Interviewer: The starting design is a 123-residue nanobody against a bacterial glutaredoxin family protein, with each chain numbered sequentially.

Target: MSTPQLQRHRVIVFTTPTCPWCTRAKSYLRQHRIAFREVDVSRDPTAARDLVRRTGQTGVPVVEIDGKPIVGFDRARVDRALGLTGTRR

Starting nanobody: EVQLLESGGGEVQPGGSLRLSCAASGFTFSNSLMSWYRQAPGKQREWVSTISIGGRTDYAESVKGRFTISRDNAKNTLYLQMSSLRAEDTAVYYCARLIFRDGGSTRDDLIVWGQGTLVTVKP

Co-folded model of the target and the binder:
């Protein structure tokens, strides 16, 4: 195993065009070489309604990893879901 | 101040049609997700339809094929064309602006509501 990112994850970042925390979330994922799709909820009414239904709120970013939404850029939860904390403790 | 003013409600026979309008002011309408919701007496408010800033639409299953959401960005107006109306469509209809905001706030949903317009479908 030559990299800590052996597992592939299905990652979607839900964003709006003017969203500093969305930019930070995307930059973090790129820094760790995590592939992701970006969905602009302002242009996708199905995604917008789905986020409200699933999360009960309208905050962005939402980082969905393997079908599970993480509201906001919660780095600790993102790390855990992606195995970036990779701990051998 | 953000204002959403609905109009076009009234009484209608089953199978009839109505067109609802929502005049918007106090924000950039063309950059906003807009929705219609409704609330029948004694029931929770339910989603009806959403239109994106680019004009893409989605509908609750109960209204697909009968209702059409549209917007006129030049007039800052949201519309709901309703046809084939049924008794179960009787409700107060609300125009809503969905505000998606940075920071992942867990406060109450940022949905700005109008005052509503009553649609009554006679039995």
């Amino acid at each position: 195993m030559s990299t800590p990112q052996l597992q592939r994850h299905r990652v979607i970042v839900f964003t709006t065009p003017t969203c500093p925390w969305c930019t930070r979330a995307k930059s973090y994922l790129r820094q760790h070489r995590i592939a992701f799709r970006e969905v602009d909820v302002s242009r996708d009414p199905t995604a917008a309604r789905d986020l409200v239904r699933r999360t009960g709120q309208t905050g962005v970013p939402v980082v969905e990893i393997d079908g599970k939404p993480i509201v906001g850029f919660d780095r600790a939860r993102v790390d855990r879901a992606l195995g970036l904390t990779g701990t051998r403790r | 101040e953000v204002q959403l003013l609905e109009s076009g409600g009234g009484e209608v026979q089953p199978g009839g049609s109505l067109r609802l309008s929502c005049a918007a002011s106090g924000f950039t309408f063309s950059n906003s997700l807009m929705s219609w919701y409704r609330q029948a007496p004694g029931k929770q408010r339910e989603w009806v339809s959403t239109i994106s800033i680019g004009g893409r639409t989605d509908y609750a299953e109960s209204v697909k094929g009968r209702f059409t959401i549209s917007r006129d960005n030049a007039k800052n107006t949201l519309y709901l064309q309703m046809s084939s109306l049924r008794a179960e469509d009787t409700a107060v209809y609300y125009c809503a602006r969905l505000i998606f905001r940075d920071g992942g706030s867990t406060r109450d949903d940022l949905i700005v509501w109008g005052q509503g317009t009553l649609v009554t479908v006679k039995p």

How does it sit?

Designer: CDR2 and nearby residues cover the target from Ser42 to Arg49. In CDR3, binder Phe100 rests among target Val41, Ala48, Leu51 and Thr58, and the loop continues past target Val60 and Trp21. All structures and binding outcomes here are computed, not measured. Each trial edits the best nanobody so far, called the parent sequence.

Interviewer: Should L33I, I99L and R101F go into affinity maturation? Binder Leu33 touches target Ser42 and Ala48, while the backbones of binder Ile99 and Arg101 hydrogen-bond to target Thr58 and Val60, respectively.

Designer: No; together they are predicted to undermine binding. No reliable pose emerges, so contacts cannot show which edit is responsible.

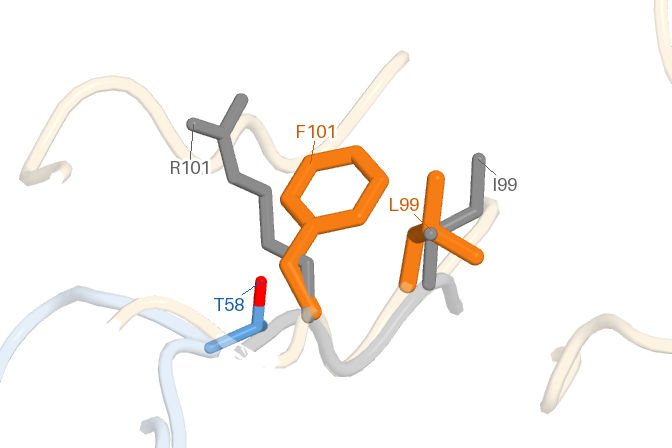
R101F and I99L near target Thr58, with old side chains gray, new ones orange and target residues blue. Only one of the repeated predictions is pictured each time, with dashes for its possible hydrogen bonds; the text follows the consensus of the predictions, so the two can differ.

Interviewer: Any benefit from L33F, F100V and L110Y? Binder Leu33 and Phe100 share target Ala48, and binder Leu110 grazes target Thr58.

Designer: None; the set is a large predicted liability. Its placement is uncertain, but valine may underfill the hydrophobic patch while the new ring at 33 crowds it.

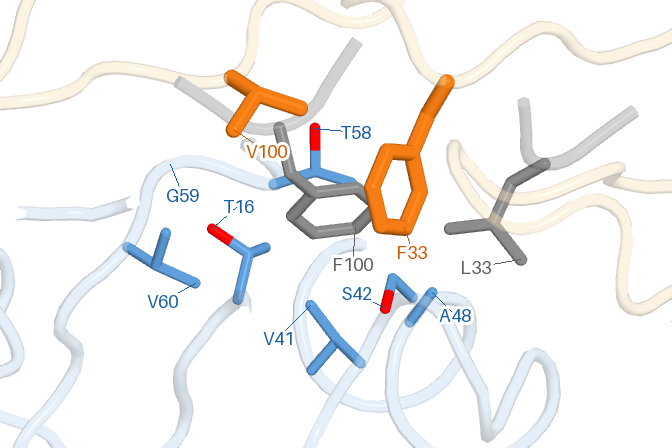
F100V and L33F near target Val41, Ser42, Ala48 and Thr58.

Interviewer: Binder Asp102 touches target Cys19, Pro20 and Trp21 and hydrogen-bonds to that tryptophan's backbone. Would a D102I variant lose grip?

Designer: Yes, its predicted grip loosens greatly, and it finds no dependable pose. Isoleucine's side chain cannot form that bond, and its branching close to the backbone may fit poorly.

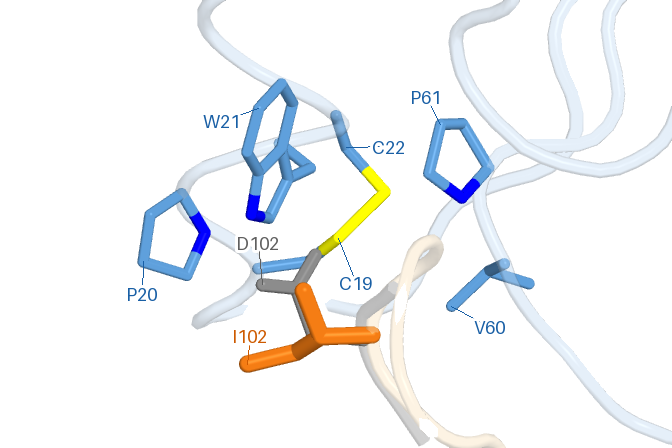
D102I near target Cys19, Pro20 and Trp21.

Interviewer: How does D102G, replacing the same aspartate, fare against the parent sequence?

Designer: About equally, by prediction. Glycine only brushes target Cys19, Trp21 and Val60. The aspartate's hydrogen bond therefore looks dispensable, which suggests that isoleucine's problem is its shape.

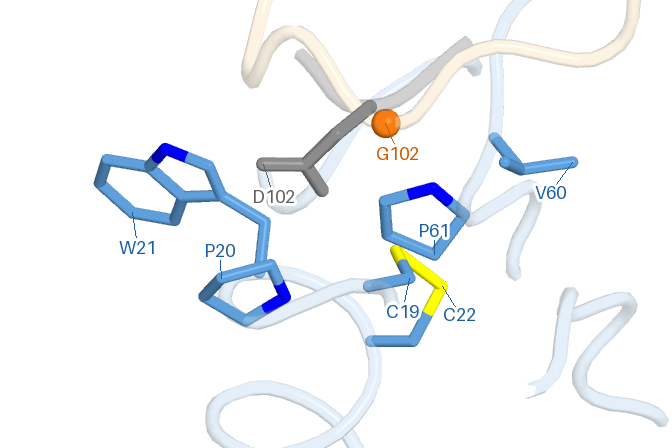
D102G near target Cys19, Trp21 and Val60.

Interviewer: Suppose the parent sequence acquires S52G, R101S and G103Q. Binder Ser52 touches target Arg43, and binder Arg101 and Gly103 pair backbone to backbone with target Val60. Which way does binding move?

Designer: Probably nowhere; the prediction stays flat. Both backbone bonds survive, binder Ser101 adds one to target Thr58, and binder Gln103 reaches target Trp21. Binder Gly52 makes little contact, and packing against target Ala48 and Pro20 thins, so gains and losses may cancel.

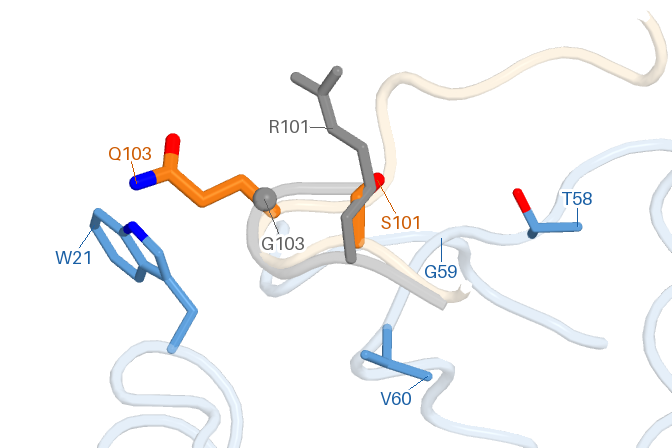
G103Q and R101S near target Trp21, Thr58 and Val60.

Interviewer: Binder Arg56 lies against target Pro45. Should R56Y be taken forward?

Designer: No; it is expected to weaken binding. There is no trustworthy pose to inspect, though a rigid ring may settle against the proline less easily than a flexible arginine.

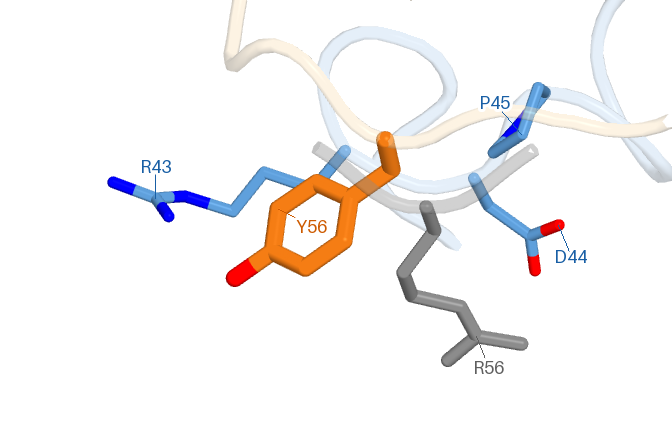
R56Y near target Arg43, Asp44 and Pro45.

Interviewer: Any benefit from R101Y, where the arginine's backbone bonds to target Val60?

Designer: None; it is a predicted liability, with an unresolved pose. Tyrosine offers the same backbone groups, so its bulky ring may be disturbing how the loop lies.

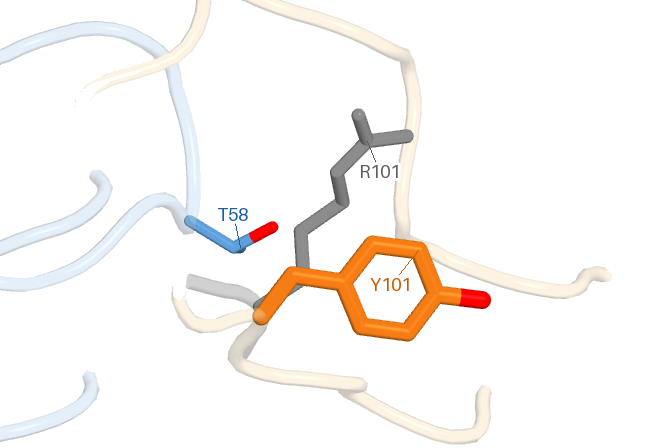
R101Y near target Thr58.

Interviewer: Binder Gly103 bonds to the backbone of target Val60, and binder Gly104 skims target Val60 and Gly72. Would G103R with G104M loosen the grip?

Designer: No, the modelled grip tightens, and this becomes the parent sequence. Binder Arg103 keeps the backbone bond, hydrogen-bonds to target Gln57 and lies along target Gly59, Val71 and Gly72. Binder Met104 meets target Trp21. The long side chains probably cover surface that the glycines leave bare, though neither edit can be credited alone.

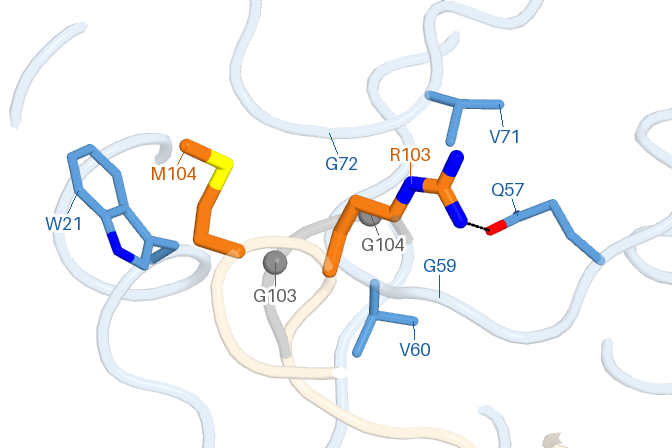
G103R and G104M near target Trp21, Gln57, Val71 and Gly72.

Interviewer: How do G54D, D58N and R101L fare together? Binder Gly54 grazes target Arg43, binder Asp58 contacts target Pro45 and Thr46, and binder Arg101 now pairs with the backbones of target Thr58 and Val60.

Designer: Worse, by prediction. Binder Asn58 and Leu101 preserve the old contacts, and binder Asp54 even gains a salt bridge to target Arg43. The contacts do not explain the decline.

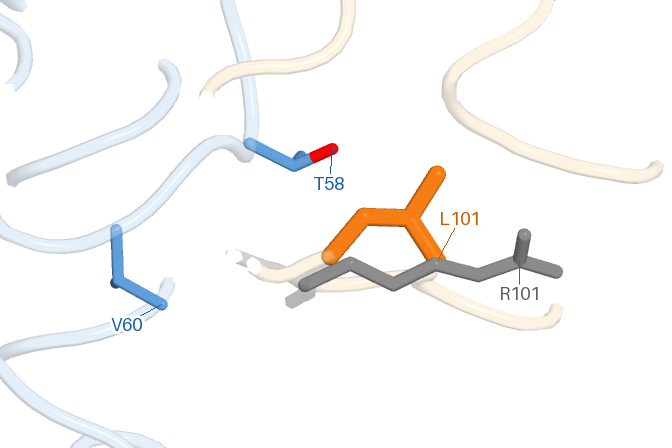
R101L near target Thr58 and Val60.

Interviewer: Binder Ile99 hydrogen-bonds through its backbone to target Thr58. Where would I99L move binding?

Designer: Predicted binding stays level, and the edit is not kept. The bond persists, presumably because either of these similar side chains leaves the backbone in place.

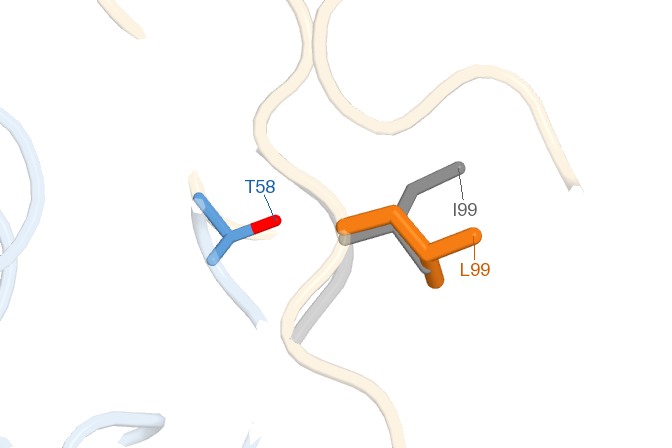
I99L near target Thr58.

Interviewer: Do L33K, F100Y and D102L belong in a maturation round? The leucine and phenylalanine meet around target Ala48, and the aspartate bonds to target Trp21.

Designer: No; they are predicted to undermine binding severely, leaving no credible pose. Bringing a charge and a hydroxyl to a largely nonpolar patch could be costly, but the three effects cannot be separated.

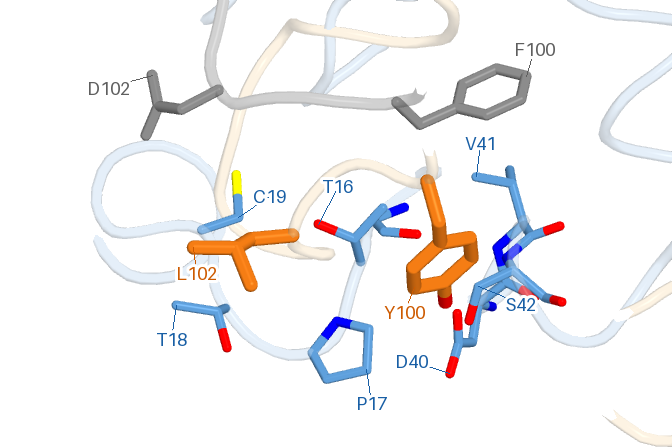
F100Y and D102L, with the variant laid onto the earlier design's pose, near target Thr16, Cys19 and Val41.

Interviewer: Any gain from L33Q, R56D and I99T? The old residues contact, in order, target Ser42 and Ala48, target Arg43 and Pro45, and target Thr58.

Designer: None; the computed penalty is large. The arrangement is uncertain, but two hydrophobic residues turn polar, and the new aspartate might be repelled by target Asp44.

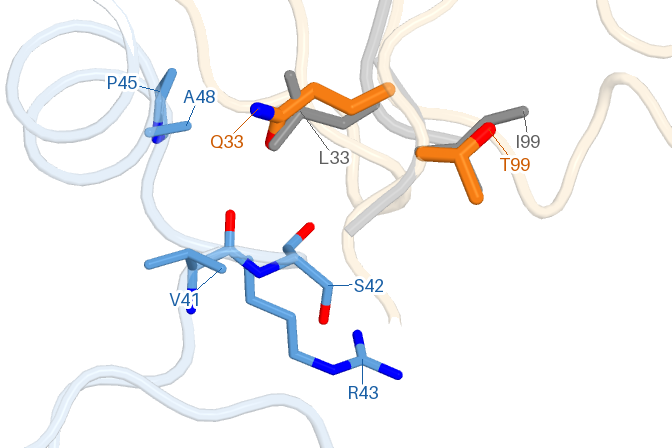
L33Q and I99T with target Ser42, Arg43, Pro45 and Ala48.

Interviewer: Binder Phe100 currently touches target Val41, Ala48, Leu51, Val52 and Thr58. Would F100N cost grip?

Designer: Yes, a great deal in the prediction, and no convincing pose remains. A small polar amide probably cannot replace a large ring among these mostly hydrophobic neighbours. That also fits the setback in the trial containing F100V.

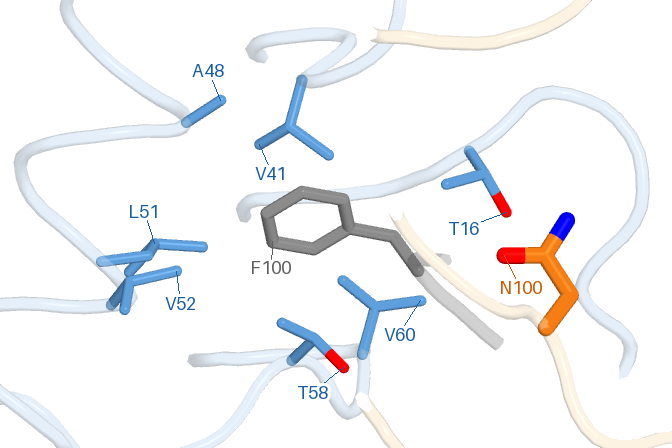
F100N, with the variant laid onto the earlier design's pose, near target Val41, Ala48, Leu51 and Val52.

Interviewer: How does a variant with L33K, S52R and R101G compare? Binder Leu33 touches target Ser42 and Ala48, binder Ser52 touches target Arg43, and binder Arg101 bonds to target Thr58 and Val60.

Designer: It is predicted to fare far worse, with no clear placement. New positive charges near target Arg43 may be repelled, and glycine may make the loop too flexible.

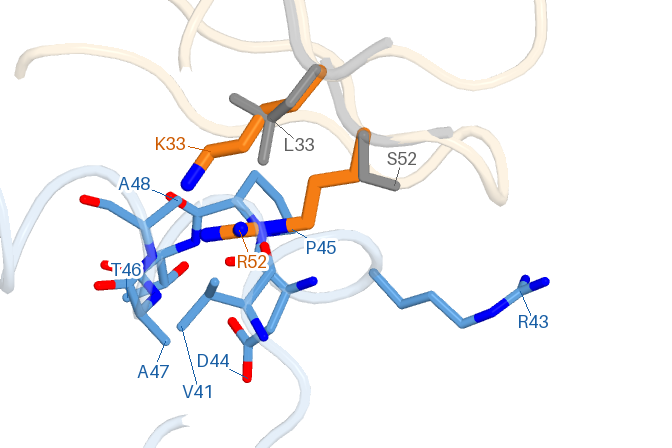
L33K and S52R, with the variant laid onto the earlier design's pose, near target Arg43, Pro45 and Ala48.

Interviewer: If that leucine against target Ser42 and Ala48 takes the edit L33V, which way does binding move?

Designer: Upward, the prediction says, and L33V joins the parent sequence. Valine touches only target Ser42. Binder Arg101 also loses its bond to target Thr58, and binder Asp102 its contact with target Pro20. Fewer contacts do not explain a gain, though a smaller side chain might let the nanobody seat more comfortably.

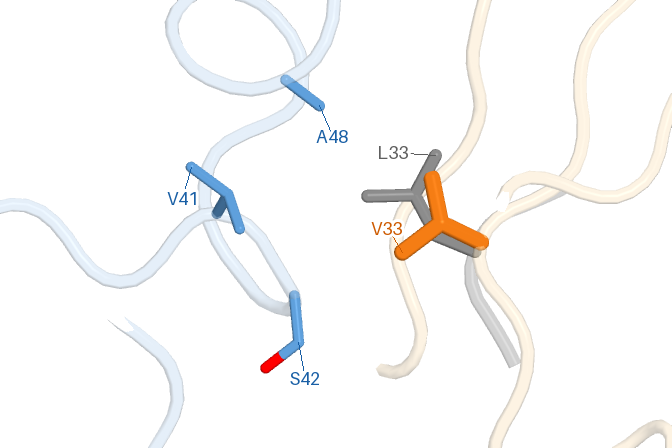
L33V near target Val41, Ser42 and Ala48.

Interviewer: Should G54Q, D102L and M104Q go into maturation? Binder Gly54 hardly reaches target Arg43, binder Asp102 contacts target Cys19 and Trp21, and binder Met104 leans on the same tryptophan.

Designer: Yes; they are predicted to boost binding, and all three are carried forward. Binder Gln54 rests on target Arg43. Binder Leu102 covers target Trp21 and takes over the backbone bond to target Val60 from binder Arg103, which now lies against target Gln57. Binder Gln104 has no lasting contact. Leucine branches farther from the backbone than isoleucine, which may suit position 102, although its neighbours also differ from those in the D102I trial.

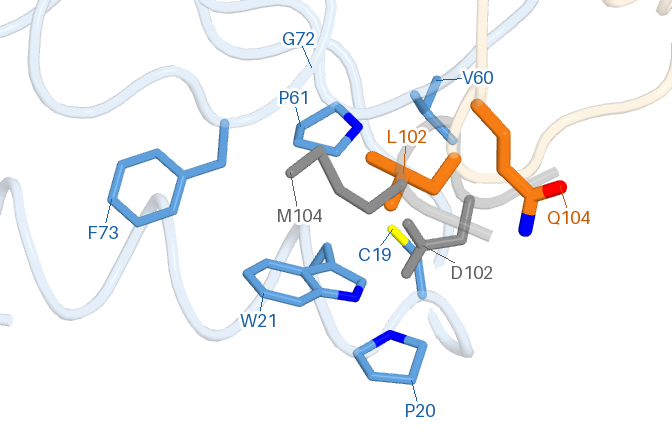
D102L and M104Q near target Cys19, Trp21 and Val60.

Interviewer: Binder Leu98 now touches target Thr58, and binder Ile111 touches target Val52 and Thr58. Any benefit from L98N with I111L?

Designer: None; they are a major predicted liability, without a reliable pose. These residues may form a hydrophobic support at the base of CDR3. Asparagine is the more drastic change, but either edit could matter.

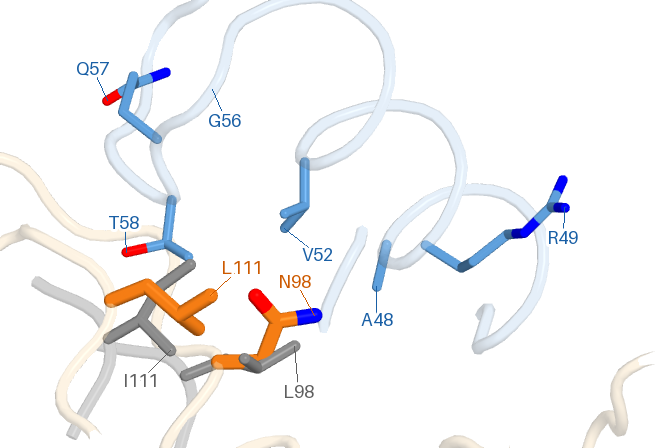
I111L and L98N near target Val52 and Thr58.

Interviewer: Would a variant with R56K, I99L and R103G lose grip? The old residues meet target Pro45, Thr58 and Gln57, respectively.

Designer: Yes, its modelled grip loosens sharply. Binder Lys56 and Leu99 keep their contacts. Binder Gly103 gives up target Gln57 and bonds to target Val60 in place of binder Leu102, while binder Leu98 leaves target Thr58. Losing the arginine at 103 is a plausible cause, though it is not isolated.

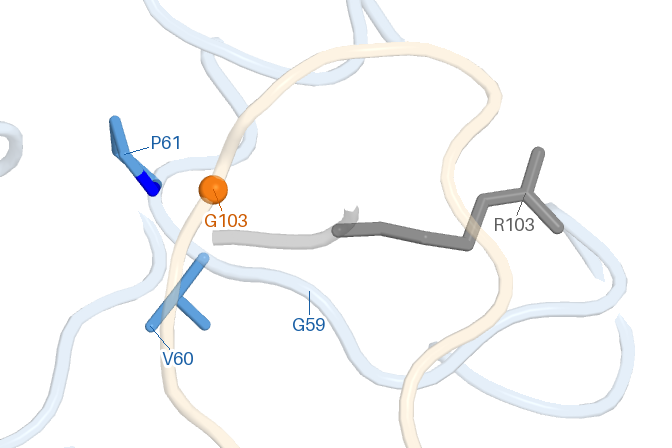
R103G, with the old binder laid onto the new pose, near target Gly59, Val60 and Pro61.

Interviewer: Binder Arg101 still pairs with the backbone of target Val60. How does R101F fare by itself?

Designer: Far worse, by prediction. The ring touches target Cys19, but the backbone bond disappears, binder Leu102 leaves target Trp21, and binder Arg103 leaves target Gln57. Together with R101Y, this suggests that an aromatic residue here displaces the loop.

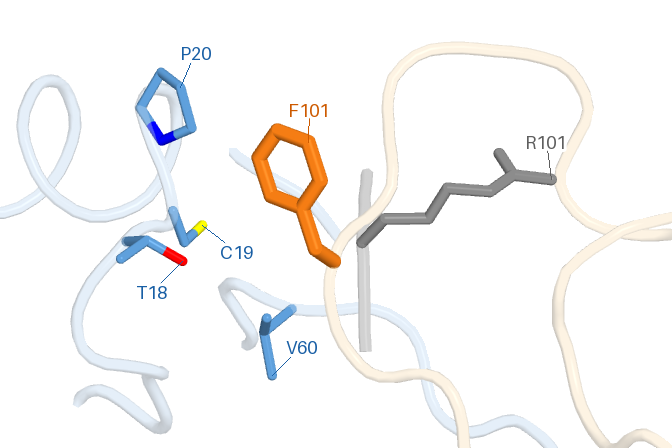
R101F near target Cys19 and Val60.

Interviewer: Which design is best overall?

Designer: The one carrying L33V, G54Q, D102L, G103R and G104Q. It is predicted to bind far better than the start, and its interface is modelled with confidence.

Its sequence: EVQLLESGGGEVQPGGSLRLSCAASGFTFSNSVMSWYRQAPGKQREWVSTISIQGRTDYAESVKGRFTISRDNAKNTLYLQMSSLRAEDTAVYYCARLIFRLRQSTRDDLIVWGQGTLVTVKP

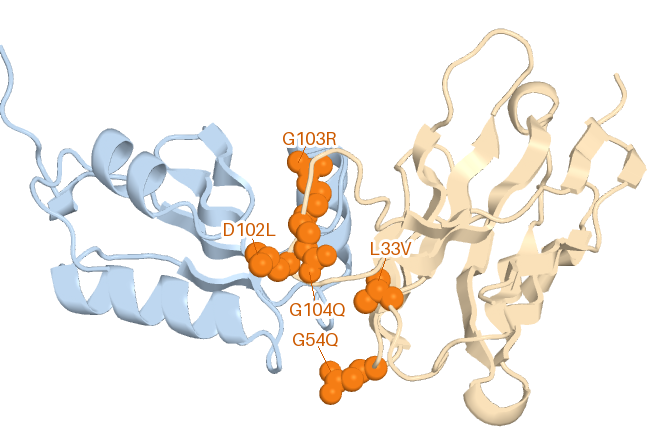
The whole final complex, with the target pale blue, the binder pale orange and side chains that differ from the start as orange spheres.

Interviewer: What does this target want from a binder?

Designer: The predictions favor a CDR3 that combines hydrophobic packing with backbone hydrogen bonds. Binder Phe100 fills the patch around target Val41 and Leu51, with binder Leu98 and Ile111 alongside at target Thr58. The backbones of binder residues 99 and 110 bond to that threonine, and those of 101 and 102 to target Val60. Isoleucine or leucine serves at 99, and arginine suits 101. Within the combinations tried, leucine at 102 suits target Trp21, and arginine at 103 reaches target Gln57.

Elsewhere, they favor a compact valine at binder position 33 and a CDR2 that follows target Ser42 to Thr46, using binder Ile53, Gln54, Arg56 and Asp58. They argue against aromatic rings at binder positions 56 and 101, isoleucine at 102 and a small polar residue at 100. Charged or polar residues at 33 and 98 also look risky, although that evidence comes only from combined edits.